# Substitutions in a nanobody against a SocA-like Panacea domain protein

The target is the antitoxin SocA-like Panacea domain-containing protein from Eubacteriales.

Target sequence: MDIWTVADWFLKREAMDHSKLEGMVYLSYAWFYALHHQALFETPGFEALPTYIAEPRLFEKYKASGHKKLMFQGDVNVGKEMDAFLESVYRIYAPADGEALSSYLRQSAPYQKARARQGDFRIALKDMQAYYERQVQSDD

Starting nanobody, numbered sequentially along the chain: QVQLVESGGGLVQPGGRLRLSCAASGFNFKRKVLQWYRQSPGTERELVAAIRNFYKRADYGDSVKGRFTISRDNAKTTVYLEMNSLKPEDTATYYCSAATVVSDYWGRGTQVTVSS

All structures and binding outcomes here are computed predictions, and none is measured in an assay.

## Threonine in place of Arg31, tyrosine in place of Val101

This CDR1 and CDR3 pair is predicted to bind far worse than the starting design, our first template. In the template, Arg31 hydrogen-bonds to target Ser138, and Val101 sits against target Trp31, Val89 and Ile92. Tyrosine may be too bulky there, but the variant cannot be placed reliably enough to tell.

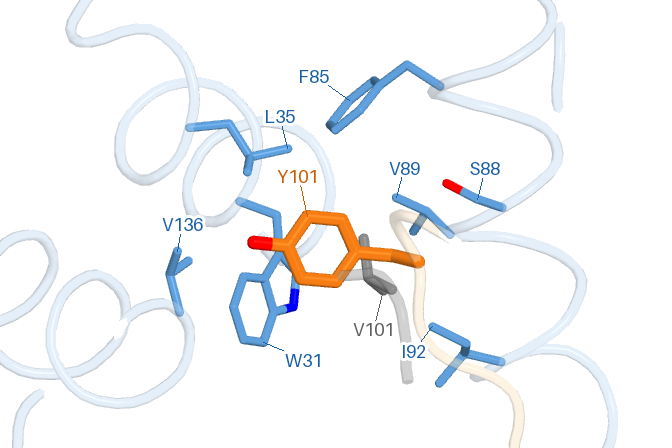
Tyrosine (orange) in place of Val101 (gray), with target residues including Trp31, Val89 and Ile92 in blue. Each close-up shows one of several predicted models, with close polar atoms joined by dashes; the text goes by what most predictions agree on, which may be fewer bonds.

## Glutamine in place of Arg52, isoleucine in place of Val102

Predicted affinity after these CDR2 and CDR3 substitutions stands about level with the template's, and neither is kept. Gln52 gives up arginine's hydrogen bonds to the target backbone at Arg91 and Ile92. Gains elsewhere may compensate: Ile102 adds target Val136, and binder Asp104 forms a salt bridge with target Arg91.

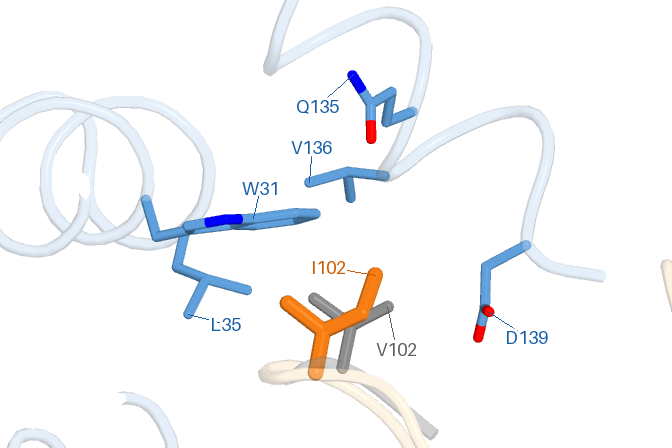
Isoleucine in place of Val102, with target Trp31, Leu35, Val136 and Asp139.

## Isoleucine in place of Val33, arginine in place of Ala99

With these CDR1 and CDR3 substitutions, binding is expected to decrease, so the template stays. Val33 rests on target Ile92, and Ala99 grazes target Arg91 and Ile92. Enlarging both could crowd one spot, though there is no dependable pose to confirm it.

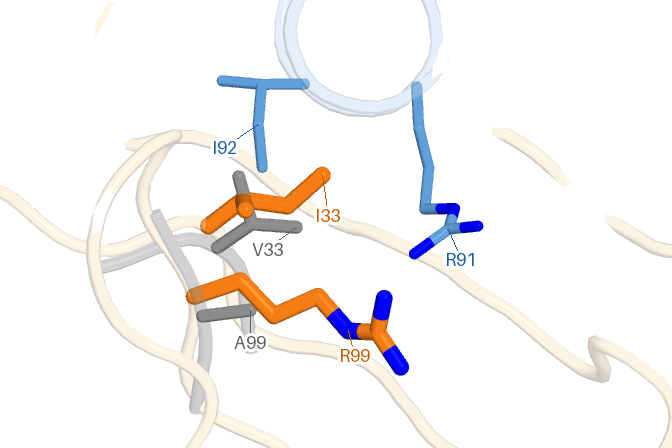
Arginine in place of Ala99 and isoleucine in place of Val33, with target Arg91 and Ile92.

## Methionine in place of Tyr55, proline in place of Ala99

Between this variant and the template, the predicted advantage goes to the template. Methionine removes a CDR2 ring lying on target Pro95, Ala96 and Ala100, while proline constrains the CDR3 backbone. Either could matter, and the pose is too uncertain to say.

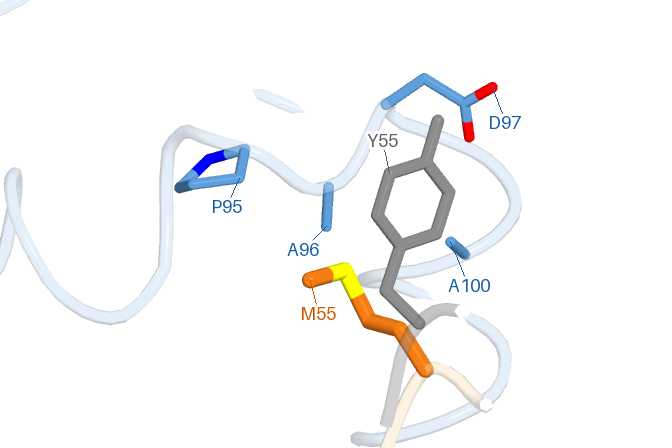
Methionine in place of Tyr55, with target Pro95, Ala96, Asp97 and Ala100.

## Glutamine in place of Lys32

Modelling glutamine at this CDR1 position suggests essentially unchanged binding, and lysine stays. The salt bridge to target Asp139 disappears, while binder Arg31, Tyr55 and Val102 pick up contacts. Either the bridge contributes little or those adjustments offset its loss.

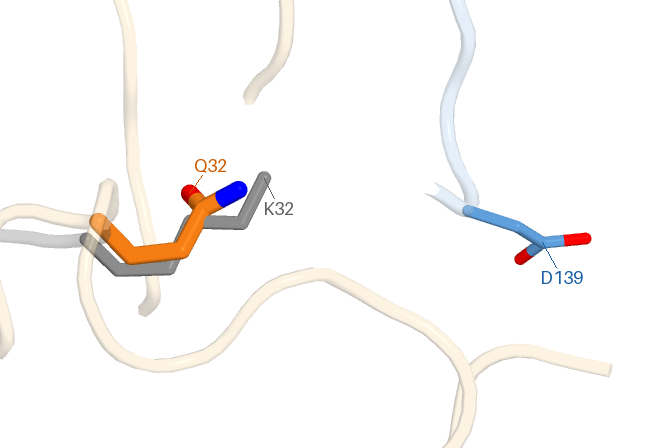
Glutamine in place of Lys32, with target Asp139.

## Tryptophan in place of Phe54, lysine in place of Arg57

Carrying these CDR2 substitutions, the binder is greatly improved in predicted binding and becomes the template. Trp54 meets target Tyr93, Ala96 and Tyr104, as phenylalanine does, while Lys57 loses arginine's glancing contact with target Pro95. The larger ring plausibly buries more hydrophobic surface, although neither substitution is tested alone.

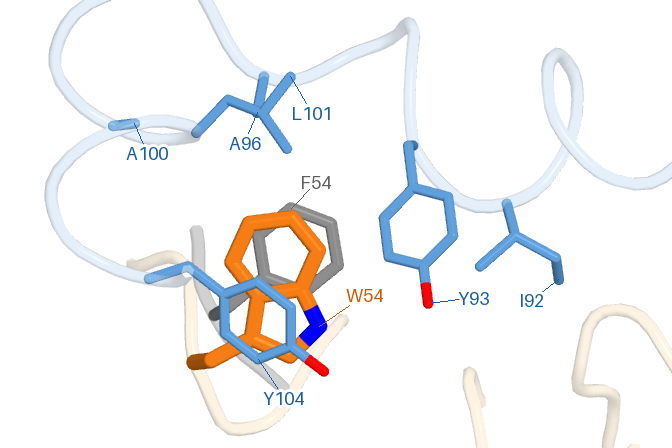
Tryptophan in place of Phe54, with target Tyr93, Ala96, Leu101 and Tyr104.

## Methionine in place of Val101

Methionine here in CDR3 gives what is predicted to be a better binder, and it is carried forward. It keeps valine's contacts with target Trp31, Ser88, Val89, Ile92 and Tyr93 and also reaches Phe85. A long, flexible chain seems to fill this largely hydrophobic pocket between helices more completely. Binder Asn28 and Arg31 also gain hydrogen bonds near the target's C-terminus.

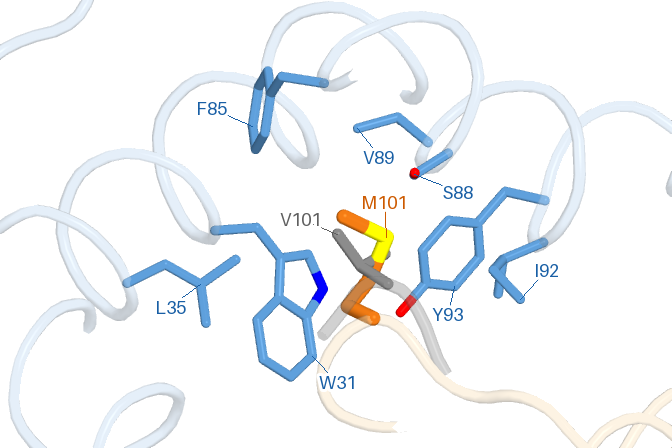
Methionine in place of Val101, with target Trp31, Phe85, Val89 and Ile92.

## Phenylalanine in place of Tyr55, glutamate in place of Asp104

Computed affinity after these conservative substitutions falls below the template's, and both are dropped. Phe55 adds target Leu101 and Tyr104, and Glu104 in CDR3 preserves the salt bridge to target Arg91. However, binder Trp54 loses target Tyr93 and CDR1 loses hydrogen bonds, which may outweigh the new packing.

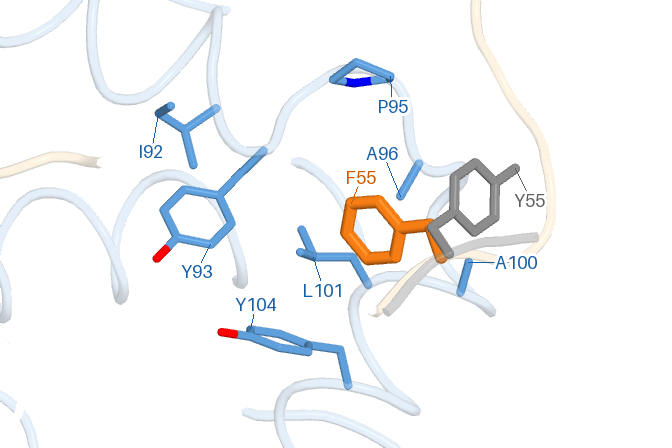
Phenylalanine in place of Tyr55, with target Ala96, Ala100, Leu101 and Tyr104.

## Leucine in place of Met101

Once leucine is introduced, binding is expected to fall sharply, so methionine stays. Leu101 still meets target Trp31, Ser88, Val89 and Ile92 but loses Phe85 and Tyr93. Hydrophobicity alone appears insufficient, and a branched chain probably cannot follow methionine's path into the pocket.

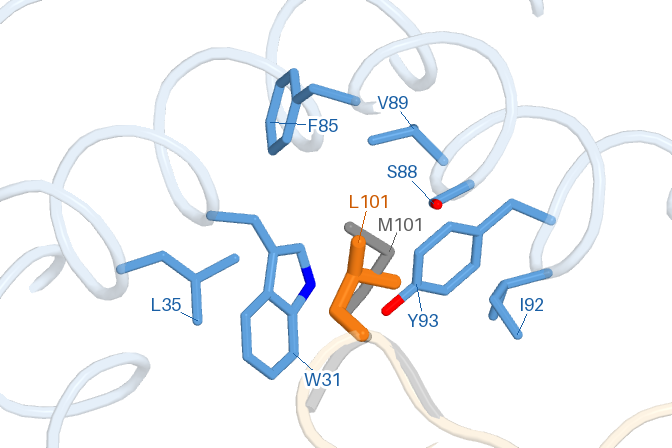
Leucine in place of Met101, with target Trp31, Phe85, Ile92 and Tyr93.

## Tryptophan in place of Val33, valine in place of Tyr55

Against this pair, the template holds a large predicted advantage and is retained. Trp33 adds target Tyr93, but Val55 only brushes target Ala96, where tyrosine covers both Ala96 and Ala100. Binder Met101 also loses target Phe85. Both the missing ring and the new bulk may unsettle the fit.

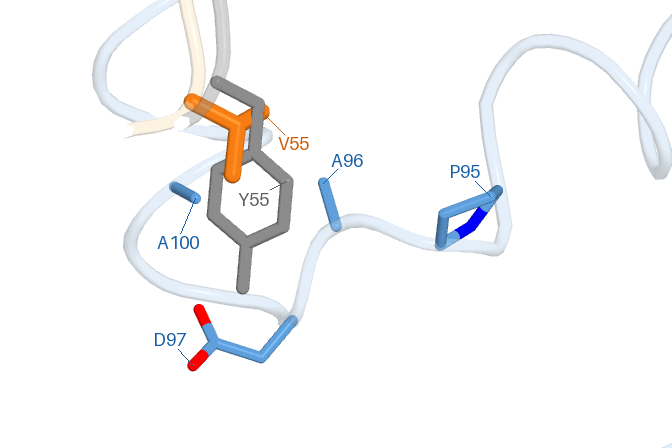
Valine in place of Tyr55, with target Pro95, Ala96 and Ala100.

## Aspartate in place of Asn28, isoleucine in place of Ser103

Modelling these CDR1 and CDR3 substitutions suggests much poorer binding, and neither is kept. Position 28 loses its backbone hydrogen bond to target Asp140, position 103 loses its bond to target Asp139, and binder Lys32 loses bonds to both. An added negative charge and a nonpolar side chain plausibly suit this acidic tail poorly.

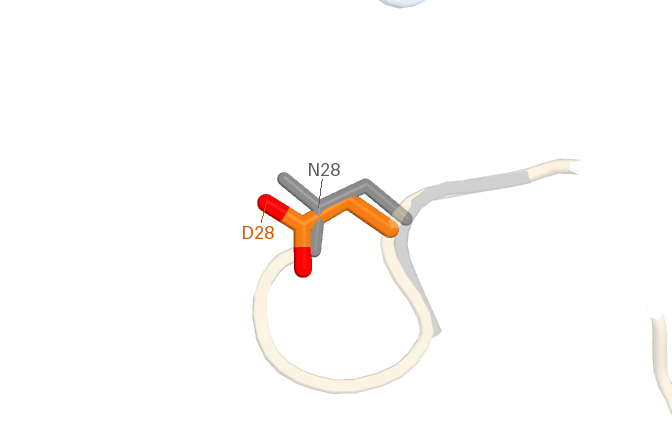
Aspartate in place of Asn28, with the old binder laid onto the new pose and no target residue near enough to draw.

## Leucine in place of Ala99, serine in place of Thr100

With this CDR3 pair, the binder improves in predicted binding and becomes the template. Leu99 lies against target Arg91 and Ile92, which alanine hardly reaches, and Ser100 keeps threonine's hydrogen bond to target Asp139. Leucine may fill a gap without arginine's charge or proline's rigidity, though its contribution is not isolated.

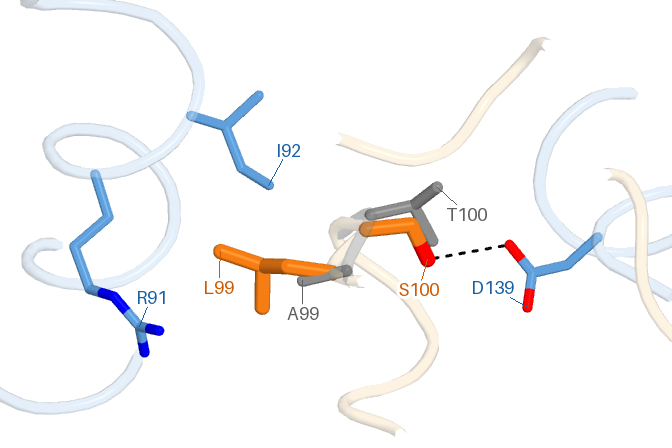
Serine in place of Thr100 and leucine in place of Ala99, with target Arg91, Ile92 and Asp139.

## Serine in place of Gly26

Serine here in CDR1 is predicted to be a neutral change and is not adopted. Both residues only skim target Asp140, as befits a peripheral position. Binder Arg31 loses its hydrogen bond to target Gln135 at no evident cost.

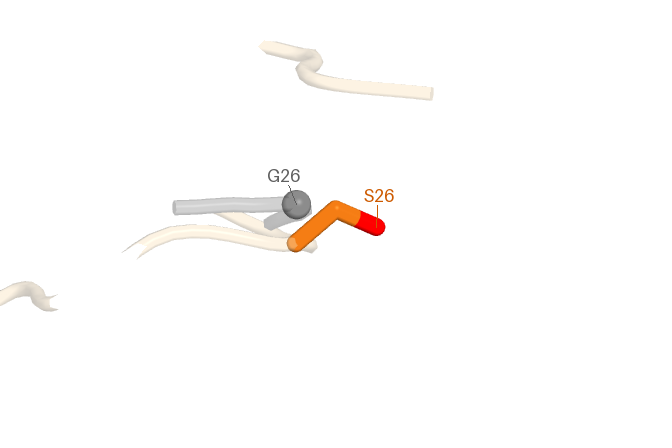
Serine in place of Gly26, with no target residue near enough to draw.

## Asparagine in place of Arg52, lysine in place of Tyr55

Predicted affinity after this CDR2 pair stands below that of the template, which stays. Lys55 still lies on target Ala96 and Ala100, but Asn52 loses arginine's hydrogen bonds to the target backbone and its contact with Pro95, probably for lack of reach. Glutamine's similar loss is tolerated in the earlier pair, so the missing ring or rearranged CDR1 bonds may also matter.

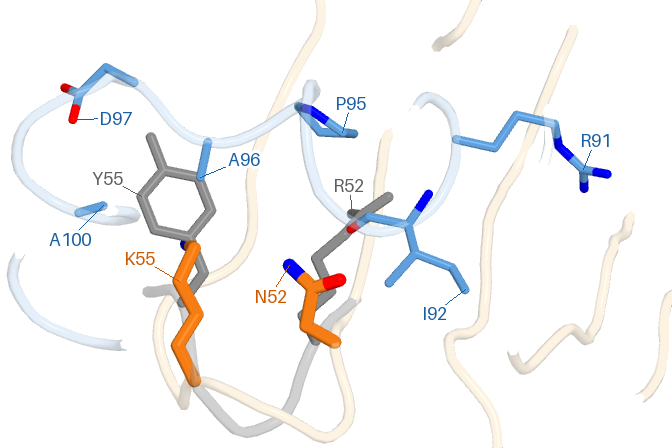
Lysine in place of Tyr55 and asparagine in place of Arg52, with target Arg91, Ile92, Pro95 and Ala96.

## Asparagine in place of Asp104

With asparagine here, binding is expected to stay level, and the template is unchanged. In this template Asp104 makes only marginal contact with target Arg91, as does Asn104, so removing the charge presumably sacrifices little.

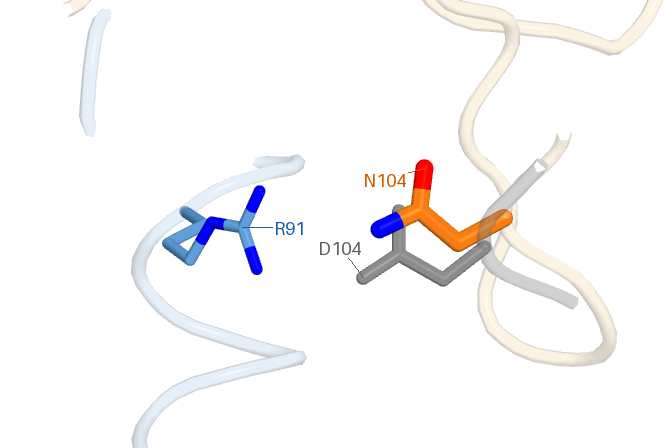
Asparagine in place of Asp104, with target Arg91.

## Isoleucine in place of both Met101 and Val102

Comparing the double isoleucine variant with the template, the prediction favors keeping the template. Ile102 retains valine's contacts with target Val136 and Asp139, while Ile101 gains target Leu35 but loses Phe85. That echoes leucine and points, without proof, to branching at 101.

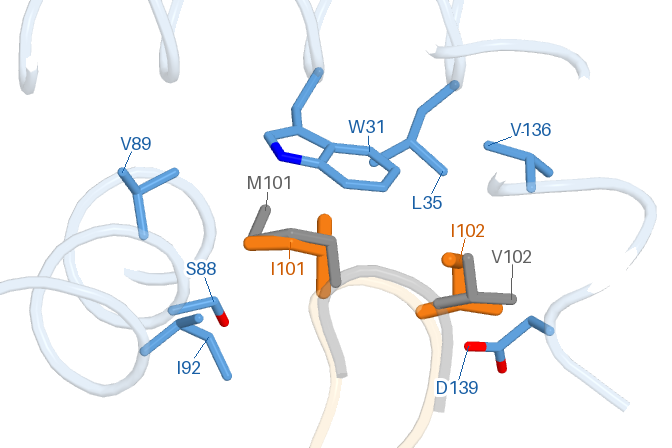
Isoleucine in place of Met101 and Val102, with target Trp31, Leu35, Ile92 and Val136.

## Arginine in place of Lys32, glutamate in place of Asp104

Modelling these charge-preserving substitutions suggests better binding, and both enter the template. Arg32 forms salt bridges with target Asp139 and Asp140, where lysine pairs only with Asp139, and the longer Glu104 bridges to target Arg91. Extra reach may help at both sites. Glu104 also appears in an unfavorable pair above, so its effect alone is unresolved.

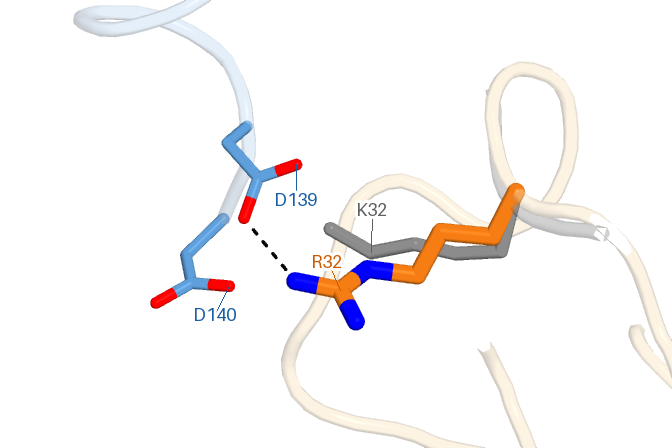
Arginine in place of Lys32, with target Asp139 and Asp140.

## Leucine in place of Val33, isoleucine in place of Asp59

Carrying these CDR1 and CDR2 substitutions, the binder is severely impaired in predicted binding, and both are discarded. Ile59 meets target Pro95 as aspartate does, but Leu33 loses close contact with target Ile92. Binder Arg52 also lets go of the target backbone and Pro95, perhaps displaced by the larger leucine.

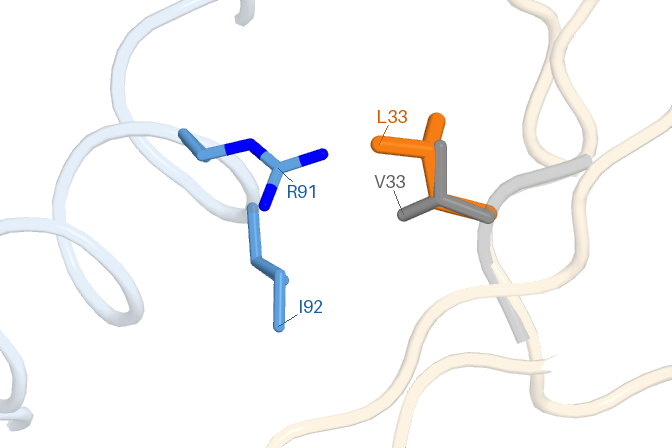
Leucine in place of Val33, with target Arg91 and Ile92.

## What this target wants from a binder

The best design carries Arg32, Trp54, Lys57, Leu99, Ser100, Met101 and Glu104, and is predicted to bind far better than the start, with a confidently modelled interface.

Final sequence: QVQLVESGGGLVQPGGRLRLSCAASGFNFKRRVLQWYRQSPGTERELVAAIRNWYKKADYGDSVKGRFTISRDNAKTTVYLEMNSLKPEDTATYYCSALSMVSEYWGRGTQVTVSS

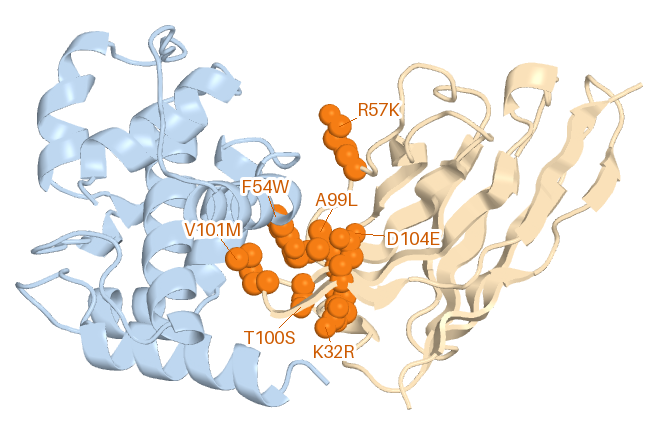
The final complex, with the target pale blue, the binder pale orange and side chains that differ from the start as orange spheres.

The predictions favor a closely fitted hydrophobic center. Binder position 101 prefers unbranched methionine, reaching past target Trp31, Val89 and Ile92 to Phe85, and this is the only gain traced to a single substitution. Paired substitutions support tryptophan at 54 against target Tyr93 and Tyr104, tyrosine at 55 over target Ala96 and Ala100, and valine at 33 with leucine at 99 around target Ile92.

Around that center, they favor long, complementary charged side chains: binder Arg32 toward target Asp139 and Asp140, and binder Glu104 toward target Arg91. Binder Asn28 and Ser100 hydrogen-bond to the target's acidic tail, and binder Arg52 to the target backbone at Arg91 and Ile92.

The clearest thing to avoid is leucine at 101. With less certainty about individual blame, the predictions also disfavor isoleucine or tyrosine there, enlarging Val33, replacing Tyr55, arginine or proline at 99, and swapping the binder's polar residues facing the tail for acidic or nonpolar ones.